Biochemist: What is the target, and what does the starting design look like?

Structural biologist: The target is a DUF952 domain-containing protein from Kitasatospora, possibly just one domain of it, and the binder is a nanobody. All structures and binding outcomes here are computed, and none is measured.

Biochemist: I number each chain sequentially, without an antibody scheme.

Target: MIYHLAPLDDWLHDPGRPYAAASLLTDGFIHCSADEQTVLAVANAFFAEAQGPLMALLIEESLVEPMVKWEAPDGEPPAGATPGILFPHVYGRLNRTAVVGLEKLERGPDGRWATLLPWS

Starting nanobody: QVQLVESGGGPVEAGGSLRLSCAASGRTSSIVFMAWFRQAPGKEREFLSVLLLSLDYTSIADSVKGRFTMSRDPAKITVYLQMNGLKPEDTAVYYCAAYNFRRDSGGRPLAGTYDWGQGTQVTVSS

How do they fit together?

Structural biologist: The nanobody's CDR1, CDR2 and framework cover the target's helix around L8, W11 and L12 and the following loop, H13 to R17. CDR2 also reaches target W119, while CDR3 lies along target R96 to L102. This design is our reference until another improves on it.

Biochemist: Take F33N with L55Q. In the nanobody, F33 of CDR1 rests against target W11, L12 and P15, while L55 of CDR2 grazes target L8 and K104.

Structural biologist: Predicted affinity falls sharply. The design has no reliable placement, so its contacts cannot be read. Both replacements trade a hydrophobic side chain for an amide, which probably suits this greasy surface poorly, but their effects cannot be separated.

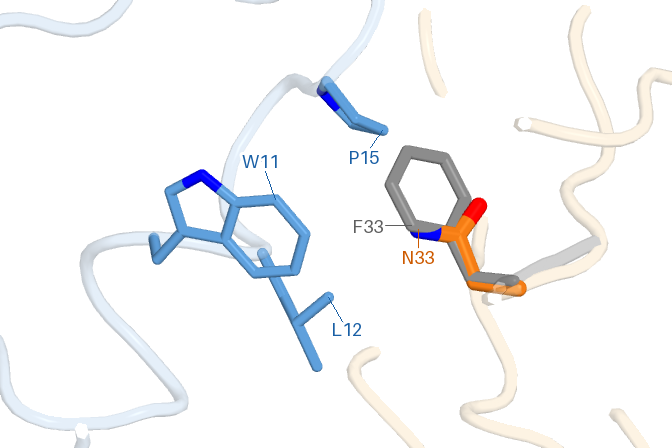
F33N overlaid on the reference pose near target W11, L12 and P15, with the old side chain gray, the new one orange and target residues blue. Each close-up shows one of several predicted models, with close polar atoms joined by dashes; the text counts only contacts that most of the models share.

Biochemist: What about F101R and R108K in CDR3? F101 lies along target V99, V100, G101 and L102, and R108 has no lasting contact.

Structural biologist: The pair is expected to reduce affinity greatly, and no convincing complex emerges. I suspect the charge placed against a nonpolar stretch at 101, although R108K could contribute.

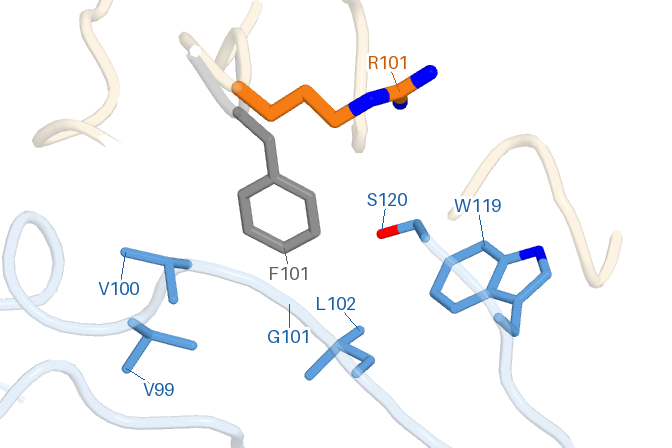
F101R beside target V99 to L102, W119 and S120.

Biochemist: Suppose that same ring is changed by F101T, together with A111Y in CDR3, where the alanine touches target L63.

Structural biologist: Predicted affinity drops steeply, and the binding position becomes uncertain. Threonine may cover too little of the target strand, tyrosine may crowd the alanine's site, or both.

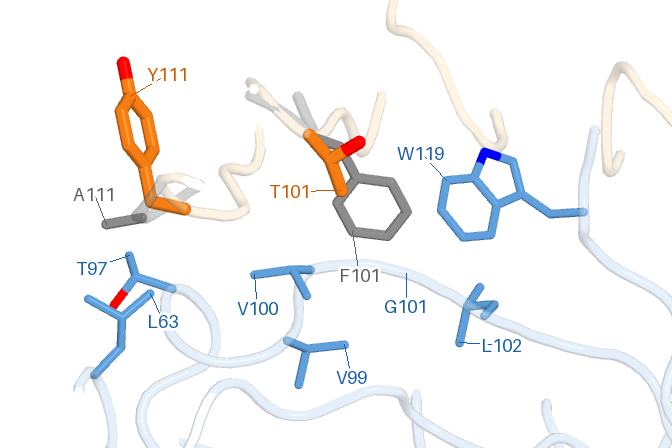
F101T and A111Y with target L63, T97 and V99 to L102.

Biochemist: How do L52V and G112K fare? L52 in CDR2 contacts target L8 and W119, and G112 in CDR3 makes a backbone-to-backbone hydrogen bond with target T97.

Structural biologist: They are expected to reduce affinity substantially. Valine keeps both contacts and adds target L12, but lysine only brushes T97, without the hydrogen bond. Nanobody F33 also loses target W11, amid other shifts. A long side chain at 112 may disturb the backbone pairing, though the valine could share the blame.

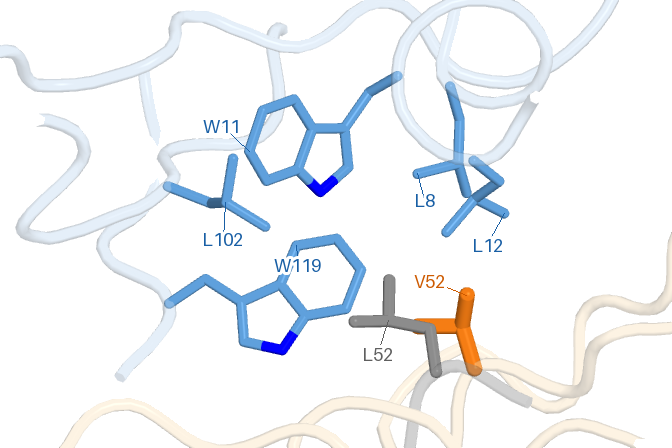
L52V among target L8, W11, L12, L102 and W119.

Biochemist: And L52A alone, shortening the leucine that meets target L8 and W119?

Structural biologist: Predicted affinity falls. Alanine still touches W119 but no longer reaches L8, and nanobody V50 loses target P15. The small side chain probably leaves hydrophobic space unfilled.

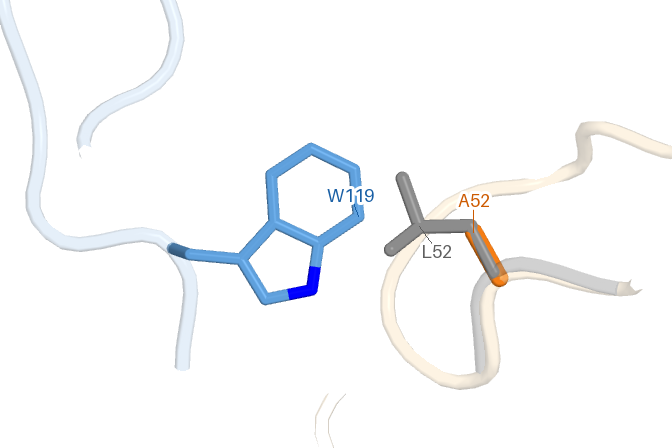
L52A beside target W119, with the old binder overlaid on the new pose.

Biochemist: What does L52F do in that same space by target L8 and W119?

Structural biologist: It is expected to enhance affinity, and becomes the reference. The ring keeps both partners and reaches target L12 and L102, while nanobody V32 and Y99 gain contact with target W11. A few other contacts go, but phenylalanine seems to fill the hollow between helix and strands better than leucine.

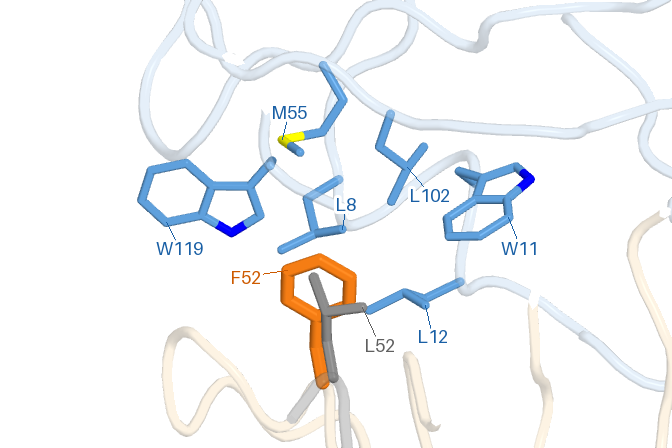
L52F among target L8, W11, L12, M55, L102 and W119.

Biochemist: Consider F33L with L55M. F33 covers target W11, L12 and P15, and L55 now sits against target P53, K104 and W119.

Structural biologist: There is a large fall in predicted affinity. Leucine at 33 retains only W11, and the methionine exchanges P53 for the target's own M55. Nanobody V32 and Y99 also let go of W11. Losing the broad ring is a plausible cause, but neither replacement is seen alone.

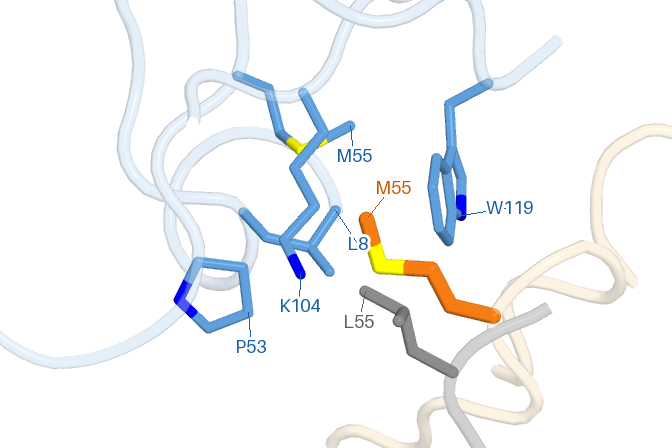
L55M near target L8, P53, M55, K104 and W119.

Biochemist: What about G112S? In this reference, the glycine's backbone hydrogen-bonds to the backbone of target T97 and V99.

Structural biologist: Predicted affinity rises, and the serine is carried forward. It keeps the backbone bond to T97, and its side chain bonds to the backbone of target R96 and V99. A small hydroxyl probably satisfies these exposed polar groups without pushing the chains apart.

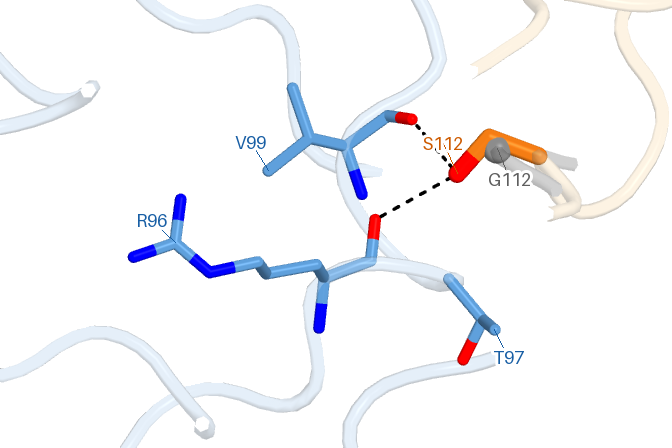
G112S with target R96, T97 and V99.

Biochemist: Then take S112K, replacing that hydrogen-bonding serine, along with V50E in CDR2, where valine touches target L12 and P15.

Structural biologist: Together they are expected to reduce affinity severely, and the nanobody has no dependable pose. Glutamate would put a charge against nonpolar residues, and lysine would remove the short hydroxyl. Either might be enough.

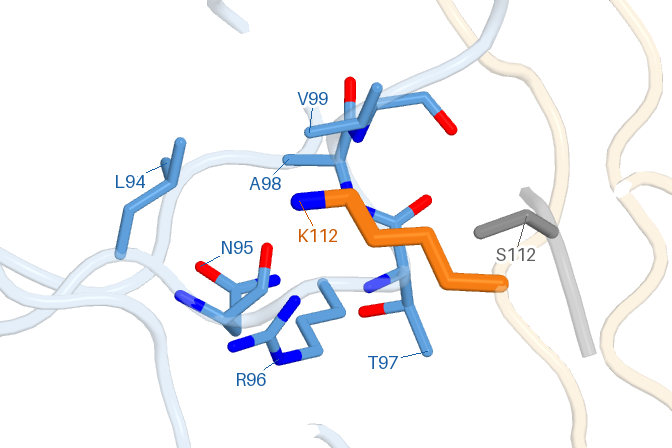
S112K overlaid on the reference pose beside target L94 to V99.

Biochemist: How about L53I and Y114L? L53 in CDR2 makes no persistent contact, while Y114 in CDR3 hydrogen-bonds to the backbone of target P15.

Structural biologist: This pair is expected to enhance affinity, so both enter the reference. Isoleucine stays off the target, and leucine only skims target P15 and G16. Elsewhere, nanobody S59 gains a hydrogen bond to target D9 and F47 regains target H13. A subtle reseating may be responsible, but contacts at the replaced positions do not explain the gain, and neither replacement can take the credit.

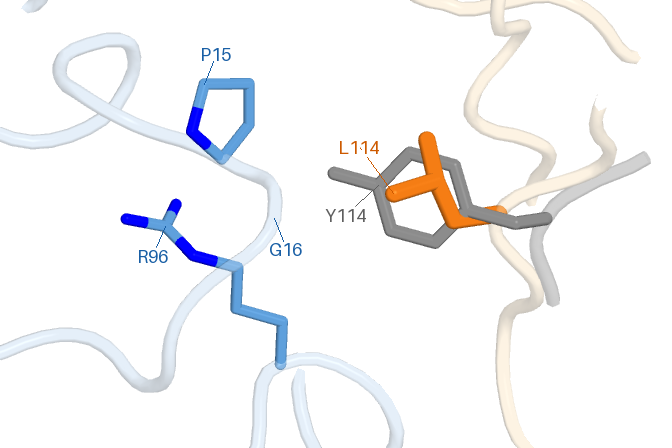
Y114L near target P15, G16 and R96.

Biochemist: F101Y adds a hydroxyl to the ring lying along target V99 to L102. What happens?

Structural biologist: Predicted affinity falls a long way. Tyrosine keeps V100 and G101 but loses V99 and L102, and nanobody V32 and F33 both lose target W11. The site seems to have little room for a polar tip, so the ring may shift and unsettle its neighbours.

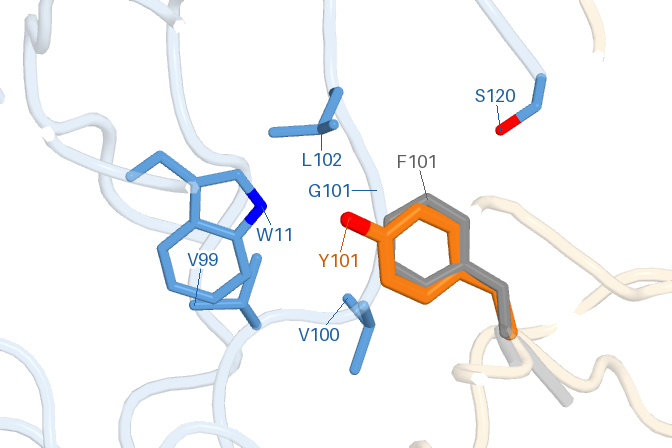
F101Y with target W11, V99 to L102 and S120.

Biochemist: And P109Y, at the CDR3 proline that touches target V100?

Structural biologist: That is expected to reduce affinity. Tyrosine keeps V100 and reaches target M1, but nanobody R103 loses its hydrogen bond to the V100 backbone. Proline's rigidity may hold the loop in the shape that bond needs.

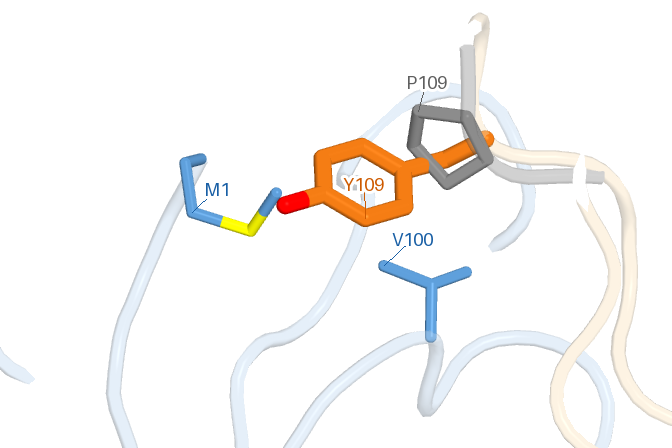
P109Y beside target M1 and V100.

Biochemist: What of Y99F in CDR3? The tyrosine leans on target W11 and R96 and hydrogen-bonds to the backbone of target R96 and V99.

Structural biologist: Predicted affinity is essentially unchanged, and the reference keeps tyrosine. Phenylalanine preserves the ring contacts without those hydrogen bonds, and nanobody S112 loses its bond to R96 while settling against target T97. The hydroxyl apparently adds little overall, perhaps because its bonds only repay the cost of leaving water.

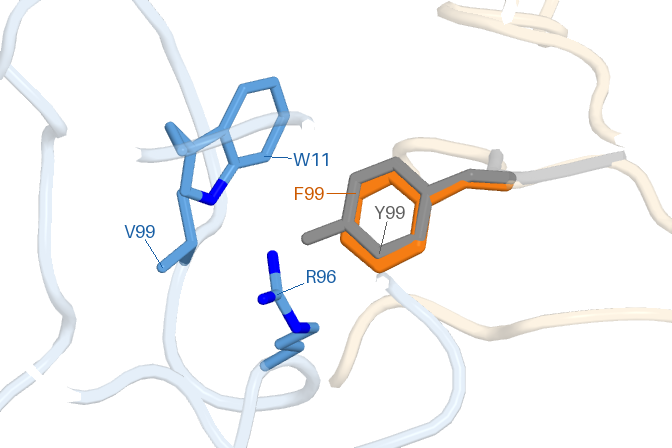
Y99F with target W11, R96 and V99.

Biochemist: Suppose V50K is combined with F101Y. V50 currently touches target L12, and F101 spans target V99 to L102.

Structural biologist: The combination is expected to reduce affinity heavily, with no trustworthy arrangement of the complex. F101Y alone already brings a large predicted loss, so this says little about lysine, though a charge beside L12 looks unhelpful.

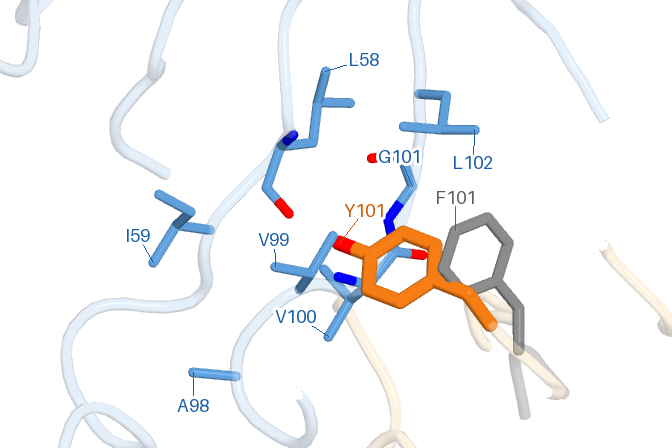
F101Y overlaid on the reference pose near target L58, I59 and A98 to L102.

Biochemist: What about L55W and A111Y? L55 contacts target P53, K104 and W119, while A111 lightly touches target L63 and T97.

Structural biologist: Predicted affinity is much lower. Tryptophan gains target L8 and M55 but gives up W119, and the tyrosine makes only glancing contacts. Nanobody Y99 loses its bond to the backbone of target V99. Either bulky ring could be displacing the loops.

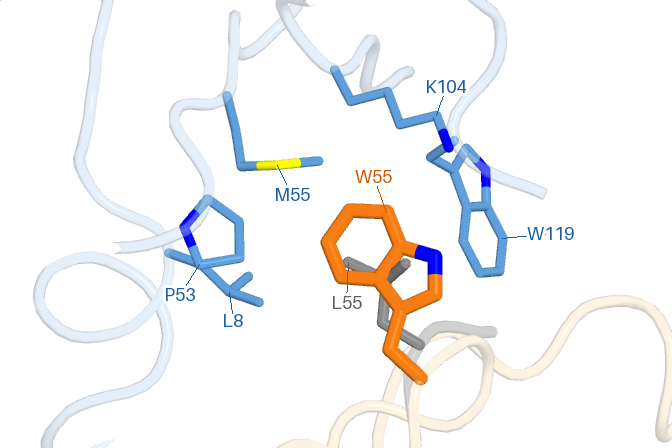
L55W among target L8, P53, M55, K104 and W119.

Biochemist: Take F52M with L110Y. F52 reaches target L8, L12, L102 and W119, and L110 in CDR3 just brushes target L63 and V100.

Structural biologist: Predicted affinity falls. Methionine keeps only L8 and W119, the tyrosine remains peripheral, and nanobody S59 loses its bond to target D9. This fits a preference for a space-filling ring at 52, although L110Y may play a part.

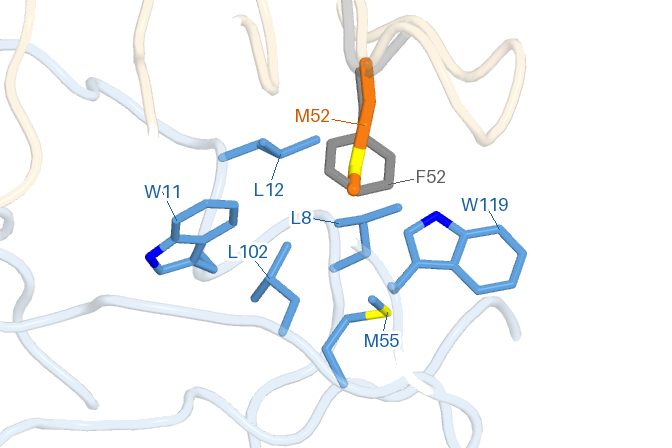
F52M among target L8, W11, L12, M55, L102 and W119.

Biochemist: And L55G, removing the side chain that meets target P53, K104 and W119?

Structural biologist: It is expected to reduce affinity greatly. Glycine keeps only a faint touch on W119, and the contacts of nanobody F47 with target H13 and S59 with target D9 disappear. Leucine probably both covers this patch and steadies CDR2, which glycine would make more flexible.

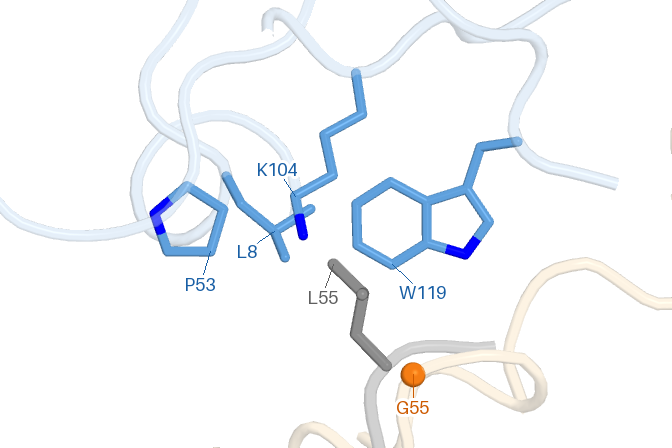
L55G near target L8, P53, K104 and W119.

Biochemist: Which design is best overall?

Structural biologist: The one carrying L52F, L53I, G112S and Y114L. Its predicted affinity is far above that of the start, and its interface is modelled with confidence.

Its sequence is: QVQLVESGGGPVEAGGSLRLSCAASGRTSSIVFMAWFRQAPGKEREFLSVLFISLDYTSIADSVKGRFTMSRDPAKITVYLQMNGLKPEDTAVYYCAAYNFRRDSGGRPLASTLDWGQGTQVTVSS

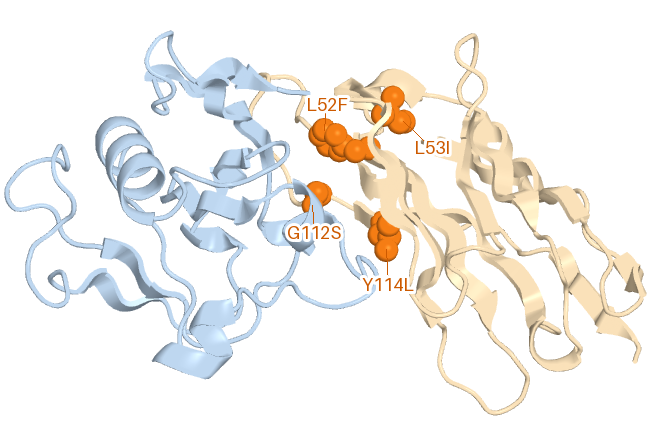
The final complex, with the target pale blue, the nanobody pale orange and side chains that differ from the start as orange spheres.

Biochemist: So what does this target want from a binder?

Structural biologist: The predictions favor well-fitted hydrophobic side chains. They favor phenylalanine at nanobody position 52, among target L8, L12, L102 and W119, and at 101, along target V99 to L102. Leucine suits 55, beside target P53, K104 and W119. F33 and V50 also look worth keeping over the target helix, though they change only alongside other replacements.

In CDR3, they favor a small hydroxyl at 112 for the backbone of target R96 and V99, proline at 109, and either tyrosine or phenylalanine at 99. I53 and L114 are supported only as a pair. Nanobody E44's salt bridge to target R17 and Y57's hydrogen bond to target D9 appear in both the starting and best designs, but their worth is untested.

The clearest things to avoid are a small side chain at 52, glycine at 55, and tyrosine at 101 or 109. On evidence from paired replacements only, the predictions also disfavor charges at 50, 101 or 112 and a bulky ring at 111.